Researcher: The target is an ArsR-family DNA-binding transcriptional regulator from Alphaproteobacteria, possibly just one domain, and the binder is a nanobody.

Target sequence: MDETSALTAFAALSNESRLRVVKALVEAGPDGLSAGEIAERLGATPSRASFHLSALADAGLVTSTKQSRSVRYAVRFEAMGGLARYLLEDCCKGNATARSCCG

Starting nanobody: QVQLQESGGGLVQAGGSLRLSCAASGRTDGIIIMAWFRQTPGKEREFVAAIMTFIDFTLYADSVKGRLTISRGNAKNTVSLQMNVLKPDDTAVYYCAAVRVSDDKAYLYWGQGTQVTVSS

Computed backbone of the complex, before any changes:
């Protein structure tokens, strides 16, 4: 994962609502959820859910797939793993003294 | 801001097991990853295992896959590393790490480390 992609992904996850969206998508499994289903689960408006889902998709953390009349979102676990490894190893070089490495 | 305390290290014979624990305290809101690294003298610190704590997604180094297991601990902001079928090559100082996110910044924190020694 390159630095630009990692910074975009990290920024997408540095928001409590988007962390909750990702958690809901993980719980839903590979079939995913629509924006309406995310909105219902989180007590948010459909437009707020769509905004968060778009930010996550633009960051490469979720996929969107058109199924019939709806768009369904699911987590990209390979991208999650890549971000975790970047933050733990590449961004901070494993340095014991680094307190801030992406931002 | 975040303090990490490892425990559970010690001396064990090859083939044995140990369970390491790491507890985070202080400013723990926004921790999204907790991880284990290990280091032998004269070598760079090496990744062992990580968990994305908000979704329980786990990652492992190939060298430990199937023998070491990271999981959430019983207490909040605690993770464990179950180490089975230990080999002399697993001898190292094991460090806990955590990534906290806030205000579009990531912060990486390290513990002091706990020694694991595997004798054959």
């Amino acid at each position: 994962m390159d630095e630009t992609s990692a910074l975009t992904a990290f920024a997408a996850l540095s928001n409590e609502s988007r962390l909750r969206v990702v958690k809901a998508l993980v719980e839903a499994g590979p079939d995913g959820l629509s924006a309406g289903e995310i909105a219902e689960r989180l007590g948010a408006t459909p437009s707020r859910a769509s905004f968060h889902l778009s930010a996550l998709a633009d960051a490469g953390l979720v996929t969107s797939t058109k199924q019939s009349r709806s768009v369904r979102y699911a987590v990209r676990f390979e991208a999650m793993g890549g971000l975790a490894r970047y933050l733990l190893e590449d961004c901070c070089k494993g340095n014991a003294t680094a307190r801030s490495c992406c931002g | 801001q975040v303090q990490l305390q490892e425990s559970g290290g010690g001396l064990v014979q090859a083939g044995g097991s140990l369970r390491l624990s790491c507890a985070a305290s202080g400013r723990t809101d926004g921790i999204i990853i907790m991880a284990w690294f290990r280091q032998t003298p004269g070598k760079e610190r090496e990744f062992v295992a990580a968990i994305m704590t908000f979704i329980d997604f786990t990652l492992y180094a190939d060298s430990v896959k199937g023998r070491l297991t990271i999981s959430r601990g019983n207490a909040k902001n605690t993770v464990s590393l179950q180490m089975n079928v230990l080999k002399p090559d697993d001898t190292a100082v094991y460090y806990c790490a955590a990534v906290r996110v806030s205000d579009d910044k990531a912060y990486l924190y390290w513990g002091q480390g706990t020694q694991v020694t595997v004798s054959s």

What is the site like?

Modeller: It is largely hydrophobic and helical, including Phe10, Leu13, Leu19, Val22, Met80, Ala84, Leu87 and Leu88, beside a tail carrying Arg99 to Cys102. Numbering is sequential along each chain, with no antibody scheme. Every structure and every change in binding here is a computational estimate, not a measurement.

Researcher: The first round makes Ile32Pro, Phe54Asn and Leu59Gln in the nanobody. Ile32 touches the target's Leu19, Phe54 its Leu13, Leu19 and Val22, and Leu59 its Gly81 and Arg85.

Modeller: Together they are predicted to impair binding severely. No reliable pose emerges, plausibly because three hydrophobic contacts are disturbed at once.

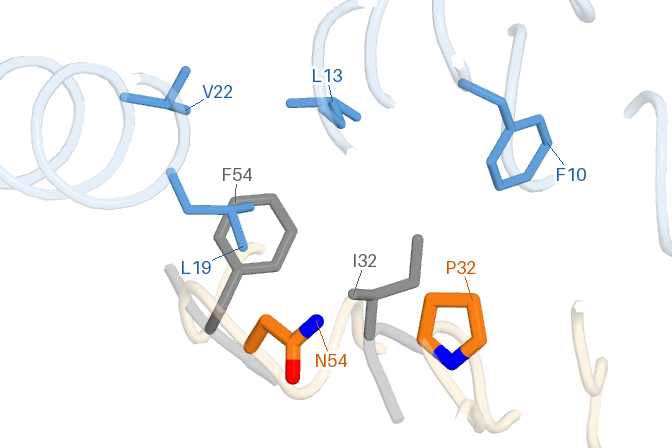
Phe54Asn and Ile32Pro near Phe10, Leu13, Leu19 and Val22, with old side chains gray, new ones orange and target residues blue. The close-ups each come from a single predicted structure, whose polar contacts are dashed; only those that persist from model to model count as bonds in the text.

Researcher: What about Leu59Ser, Ala106Met and Tyr107Ser? Ala106 meets target Phe10 and forms backbone hydrogen bonds with Cys101 and Cys102, while Tyr107 lies against Arg99 and Ser100.

Modeller: This set is predicted to impair binding greatly, leaving the placement uncertain. The small serines may give up too much packing.

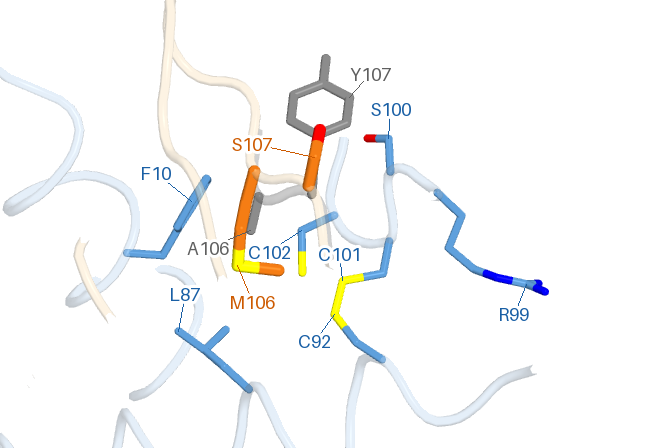
Ala106Met and Tyr107Ser beside target Phe10 and Arg99 to Cys102.

Researcher: And Ala106Met with Ala50Phe and Val101Asn? Ala50 grazes target Leu88, and Val101 contacts Phe10 and Ser14.

Modeller: They are predicted to impair binding. Phe50 reaches target Gly81, Ala84 and Leu88, and Met106 reaches Leu87, but the Cys102 hydrogen bond goes and Asn101 finds no steady partner. Those losses may outweigh the added packing.

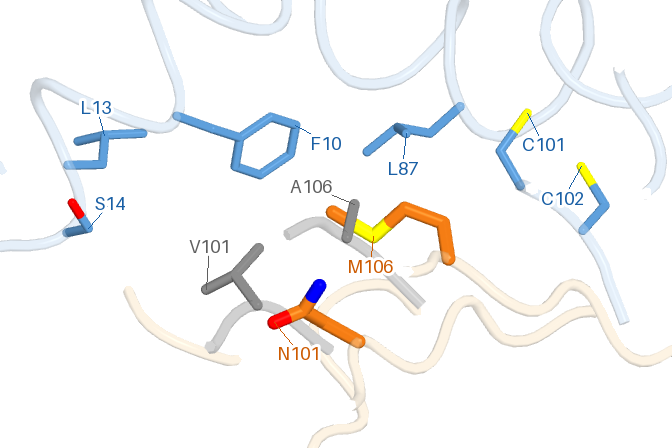
Ala106Met and Val101Asn near target Phe10, Ser14, Leu87 and Cys101.

Researcher: Next is Tyr109Glu, where the tyrosine only brushes target Arg99.

Modeller: That is predicted to improve binding, and it becomes the best design so far. Glu109 rests against target Ala98. A negative charge may suit the neighbourhood of Arg99, although no salt bridge appears.

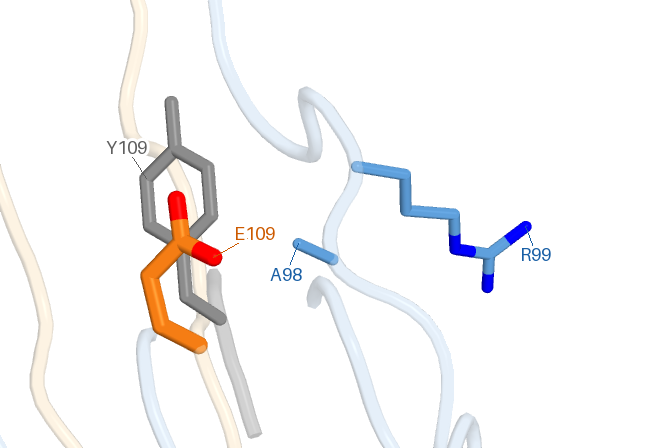
Tyr109Glu beside target Ala98 and Arg99.

Researcher: On that base come Met52Phe, Val99Ile and Leu108Met. Met52 covers target Met80 and Ala84, Val99 covers Leu87 and Leu88, and Leu108 meets Cys92.

Modeller: The trio is predicted to improve binding, so all three carry forward. Each keeps its partners. Larger or longer hydrophobic side chains probably fill the same spaces better, though none can take sole credit.

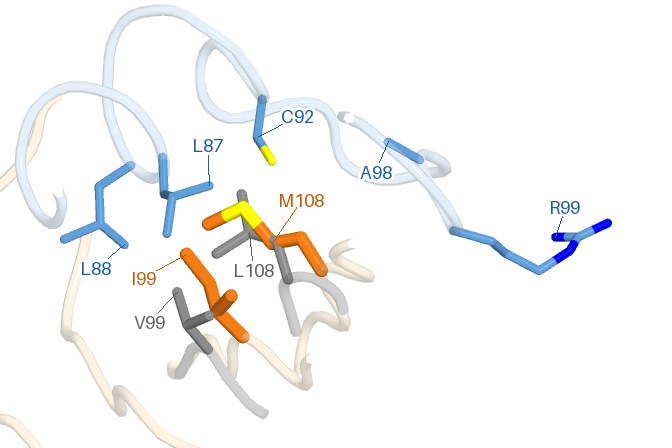
Leu108Met and Val99Ile near target Leu87, Leu88 and Cys92.

Researcher: How about Ile55Val, Phe57Tyr and Leu59Trp? Ile55 sits on target Lys23 and Val26, Phe57 on Phe77, Met80 and Gly81, and Leu59 on Gly81, Ala84 and Arg85.

Modeller: These are predicted to impair binding sharply. Tyr57 hydrogen-bonds to the target's Phe77 backbone, but Trp59 leaves Gly81 and Arg85 for Leu88. The nanobody's Arg72 also approaches target Lys23, where like charges may repel.

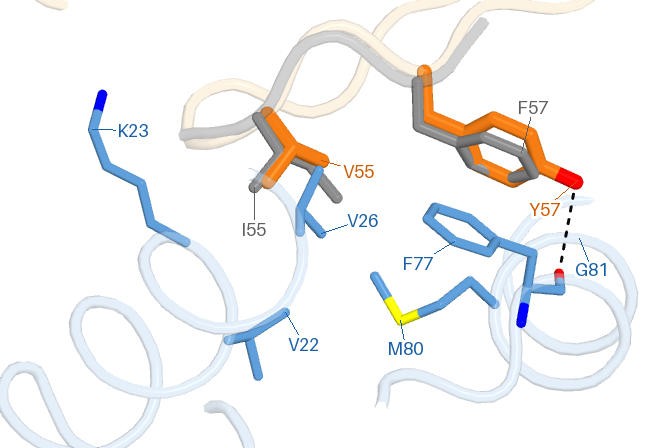
Phe57Tyr and Ile55Val near target Lys23, Val26, Phe77 and Met80.

Researcher: Then Ala35Pro, Lys105Tyr and Tyr107Pro? Ala35 skims target Leu88, Lys105 touches Gly103, and Tyr107 still lies on Arg99 and Ser100.

Modeller: The combination is predicted to impair binding badly. Pro35 packs against target Leu88, but Tyr105 and Pro107 make only glancing contacts, suggesting a looser hold on the tail.

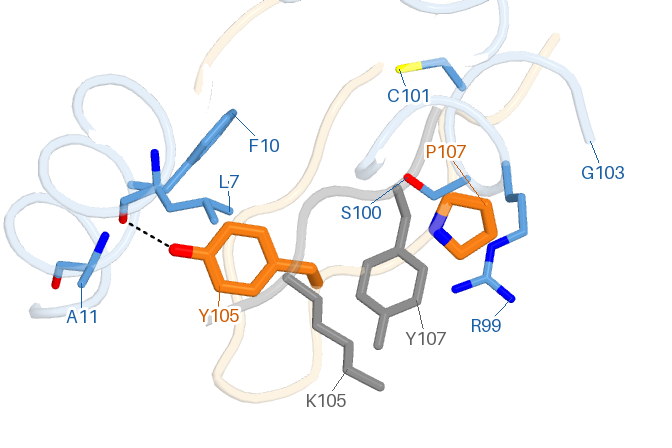
Lys105Tyr and Tyr107Pro near target Phe10, Arg99, Ser100 and Gly103.

Researcher: Suppose Ile55Tyr, Leu59Pro and Tyr107Asp, at positions touching the target's Val26, Arg85 and Arg99 respectively.

Modeller: That too is predicted to impair binding greatly, with no dependable pose. Proline could distort the strand at 59, but the cause is unresolved.

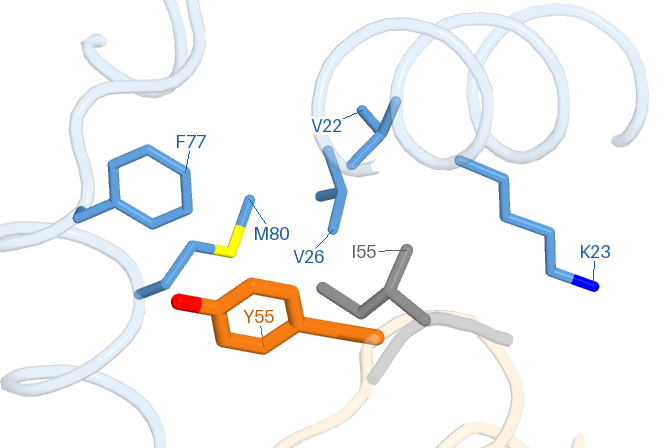
Ile55Tyr near target Val22, Lys23 and Val26.

Researcher: What of Phe54Tyr, Ala106Lys and Glu109Val? Phe54 lies on the target's Leu13 patch, Ala106 on Phe10, and Glu109 just brushes Arg99.

Modeller: The variant is predicted to impair binding heavily and cannot be placed confidently. A hydroxyl and a charge may both be unwelcome on hydrophobic surfaces.

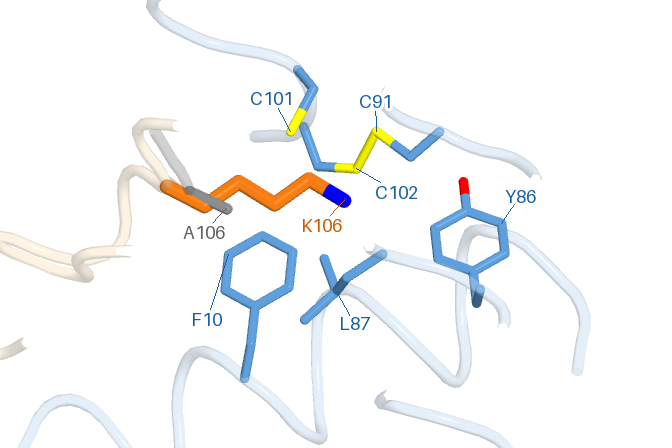
Ala106Lys, laid onto the earlier design's pose, near target Phe10, Leu87 and Cys101.

Researcher: Now Ile32Met, Ile33Met and Ala106Gly. Ile32 contacts target Leu13 and Leu19, Ile33 contacts Ala84 and Leu88, and Ala106 bonds to the tail.

Modeller: They are predicted to impair binding substantially. Met32 loses target Leu19, Met33 trades Leu88 for Leu87, and Gly106 loses Phe10 and both backbone bonds. Glycine may leave the loop too flexible.

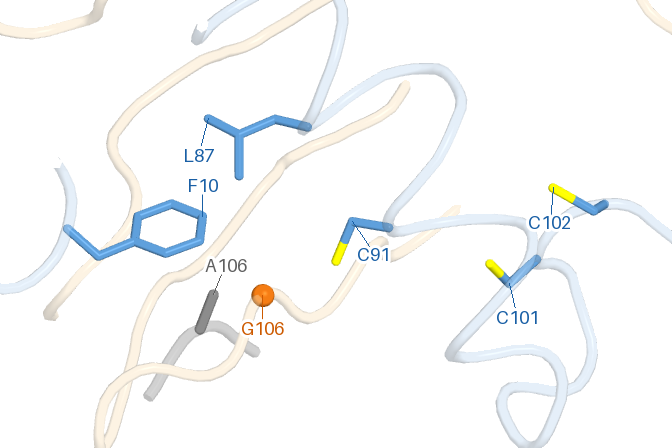
Ala106Gly near target Phe10, Cys91, Cys101 and Cys102.

Researcher: And Phe52Met, Asp104Gly and Glu109Tyr? Phe52 covers target Met80 and Ala84, Asp104 lightly touches Phe10, Ala11 and the tail, and Glu109 skims Arg99.

Modeller: This round is predicted to impair binding. Met52 keeps the same partners, Gly104 stays peripheral, and Tyr109 has no stable contact. Undoing two retained replacements probably contributes.

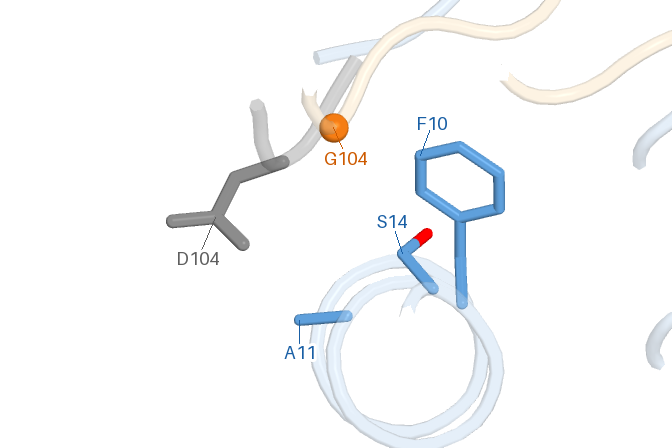
Asp104Gly near target Phe10, Ala11 and Ser14.

Researcher: What if Phe52Met comes with Ile55Phe and Ala106Ser, where the old residues touch target Met80, Val26 and Phe10 respectively?

Modeller: Those are predicted to impair binding severely. Without a trustworthy pose, crowding at 55 and polarity at 106 remain guesses.

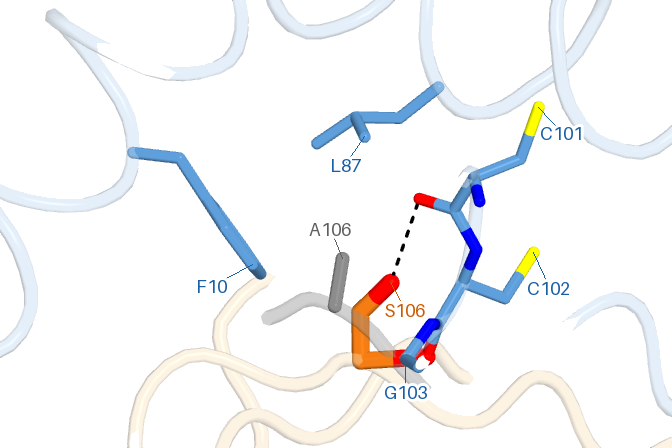
Ala106Ser near target Phe10, Leu87, Cys101 and Cys102.

Researcher: Take Ile55Val alone, against target Lys23 and Val26.

Modeller: By itself it is predicted to impair binding. Valine keeps both partners, so the contacts explain little, but one carbon fewer may mean a looser fit.

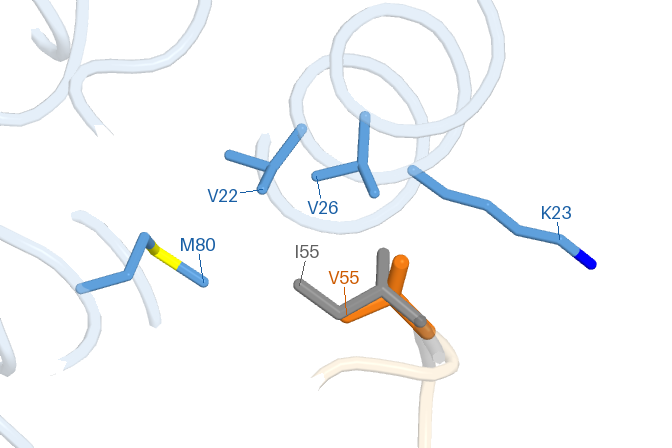
Ile55Val beside target Val22, Lys23 and Val26.

Researcher: Next are Phe54Met, Ala106Gly and Met108Leu. The old residues meet target Leu19, Phe10 and Cys92 respectively, among others.

Modeller: The three are predicted to impair binding greatly, and no convincing pose remains. Losing an aromatic ring while loosening CDR3 could be responsible.

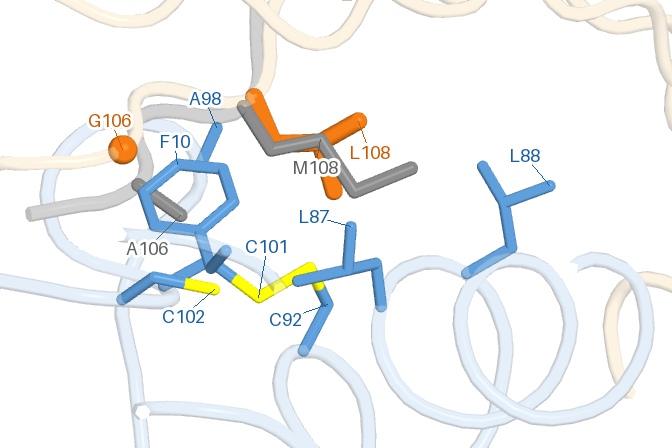
Ala106Gly and Met108Leu near target Phe10, Leu87 and Cys92.

Researcher: How does Ile55Leu fare, again facing target Lys23 and Val26?

Modeller: It is predicted to impair binding sharply. Leucine keeps Val26 but loses Lys23, and the nanobody's Ile32 and Phe54 both leave target Leu13. Since leucine matches isoleucine in size, branching seems to matter as well as length.

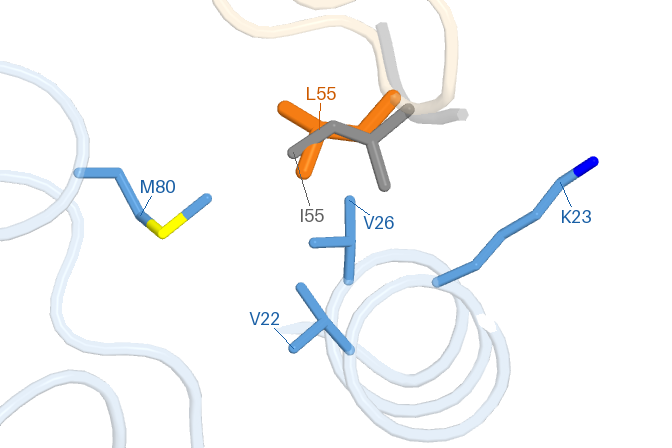
Ile55Leu beside target Val22, Lys23 and Val26.

Researcher: And Ile32Pro alone, where isoleucine touches target Leu13 and Leu19?

Modeller: This single replacement is predicted to impair binding greatly. Proline contacts Phe10 instead, while the nanobody's Ile33 loses target Leu88 and Phe54 loses Leu13. The ring may reshape CDR1.

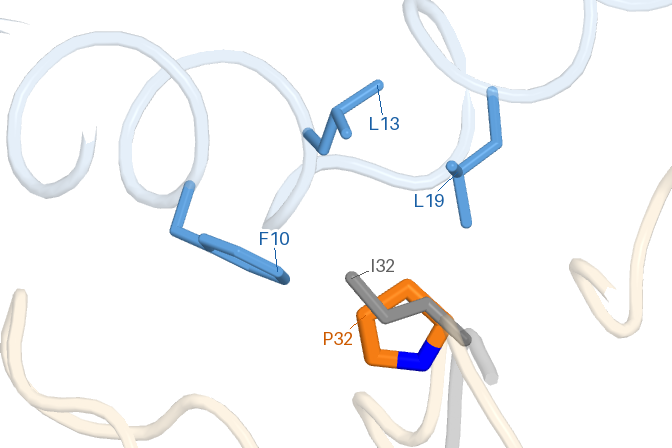
Ile32Pro near target Phe10, Leu13 and Leu19.

Researcher: Consider Met34Phe, Val101Thr and Ala106Pro. Met34 has no steady target contact, Val101 touches Phe10 and Ser14, and Ala106 meets Phe10 and bonds to Cys101 and Cys102.

Modeller: Together they are predicted to improve binding, giving a new best design so far. Thr101 keeps valine's packing and adds a hydrogen bond to target Ser14. Pro106 nestles among target Leu7, Phe10, Leu87 and Cys101, with backbone bonds to Ser100 and Cys101, and may stiffen the loop usefully. Phe34 stays off the interface. Their separate contributions are unknown.

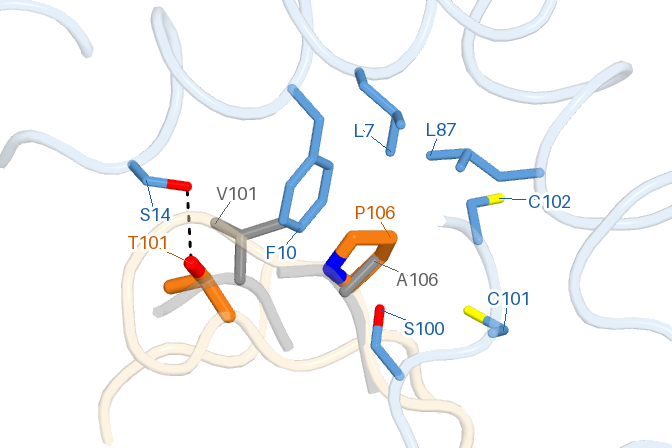
Ala106Pro and Val101Thr near target Leu7, Phe10, Ser14, Leu87 and Cys101.

Researcher: From there, what about Phe52Met, Pro106Ala and Tyr107His? Phe52 covers target Met80 and Ala84, Pro106 fills that pocket, and Tyr107 lies on Arg99 and Ser100.

Modeller: The set is predicted to impair binding heavily. Met52 holds its partners, but Ala106 retains only Phe10 and the Ser100 bond, and His107 merely grazes Arg99. The tail is probably held less firmly.

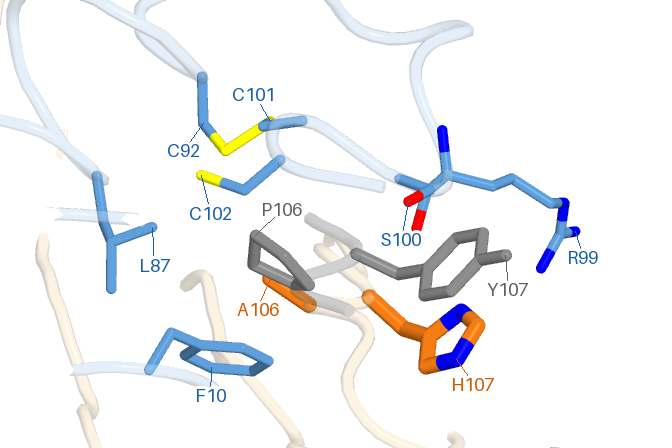
Pro106Ala and Tyr107His near target Phe10, Leu87, Arg99 and Ser100.

Researcher: Which design is best overall?

Modeller: The one carrying Met34Phe, Met52Phe, Val99Ile, Val101Thr, Ala106Pro, Leu108Met and Tyr109Glu. These are predicted to improve binding greatly over the start, with a confidently modelled interface.

Final nanobody: QVQLQESGGGLVQAGGSLRLSCAASGRTDGIIIFAWFRQTPGKEREFVAAIFTFIDFTLYADSVKGRLTISRGNAKNTVSLQMNVLKPDDTAVYYCAAIRTSDDKPYMEWGQGTQVTVSS

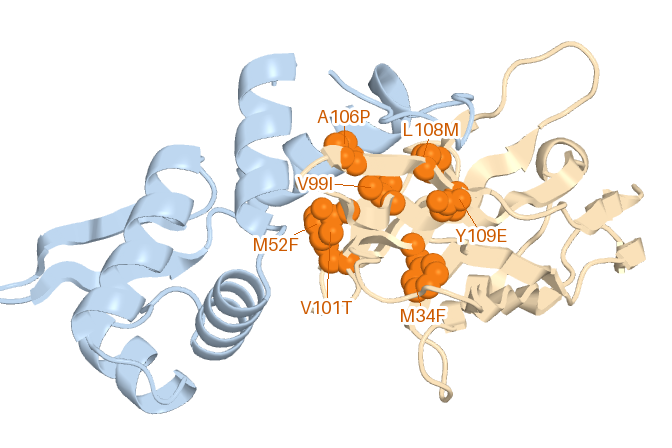
The final complex, with the target pale blue, the binder pale orange and side chains differing from the start as orange spheres.

Researcher: So what does this target want from a binder?

Modeller: The predictions favor closely fitted hydrophobic side chains over its helices. The nanobody's Ile32, Phe54 and Ile55 cover the patch around target Leu19 and Val22, while Phe52, Phe57, Leu59 and Ile99 cover the stretch from Phe77 to Leu88. In CDR3 they favor a small hydrogen-bonding residue at 101 facing target Ser14, proline at 106 between Phe10 and the tail, and Tyr107 and Met108 along that tail, with glutamate at 109 on the rim.

They argue against proline at 32 and even valine or leucine at 55. Less certainly, because these came in combinations, they argue against replacing Phe54, Leu59 or Tyr107, and against glycine, polar or long side chains at 106.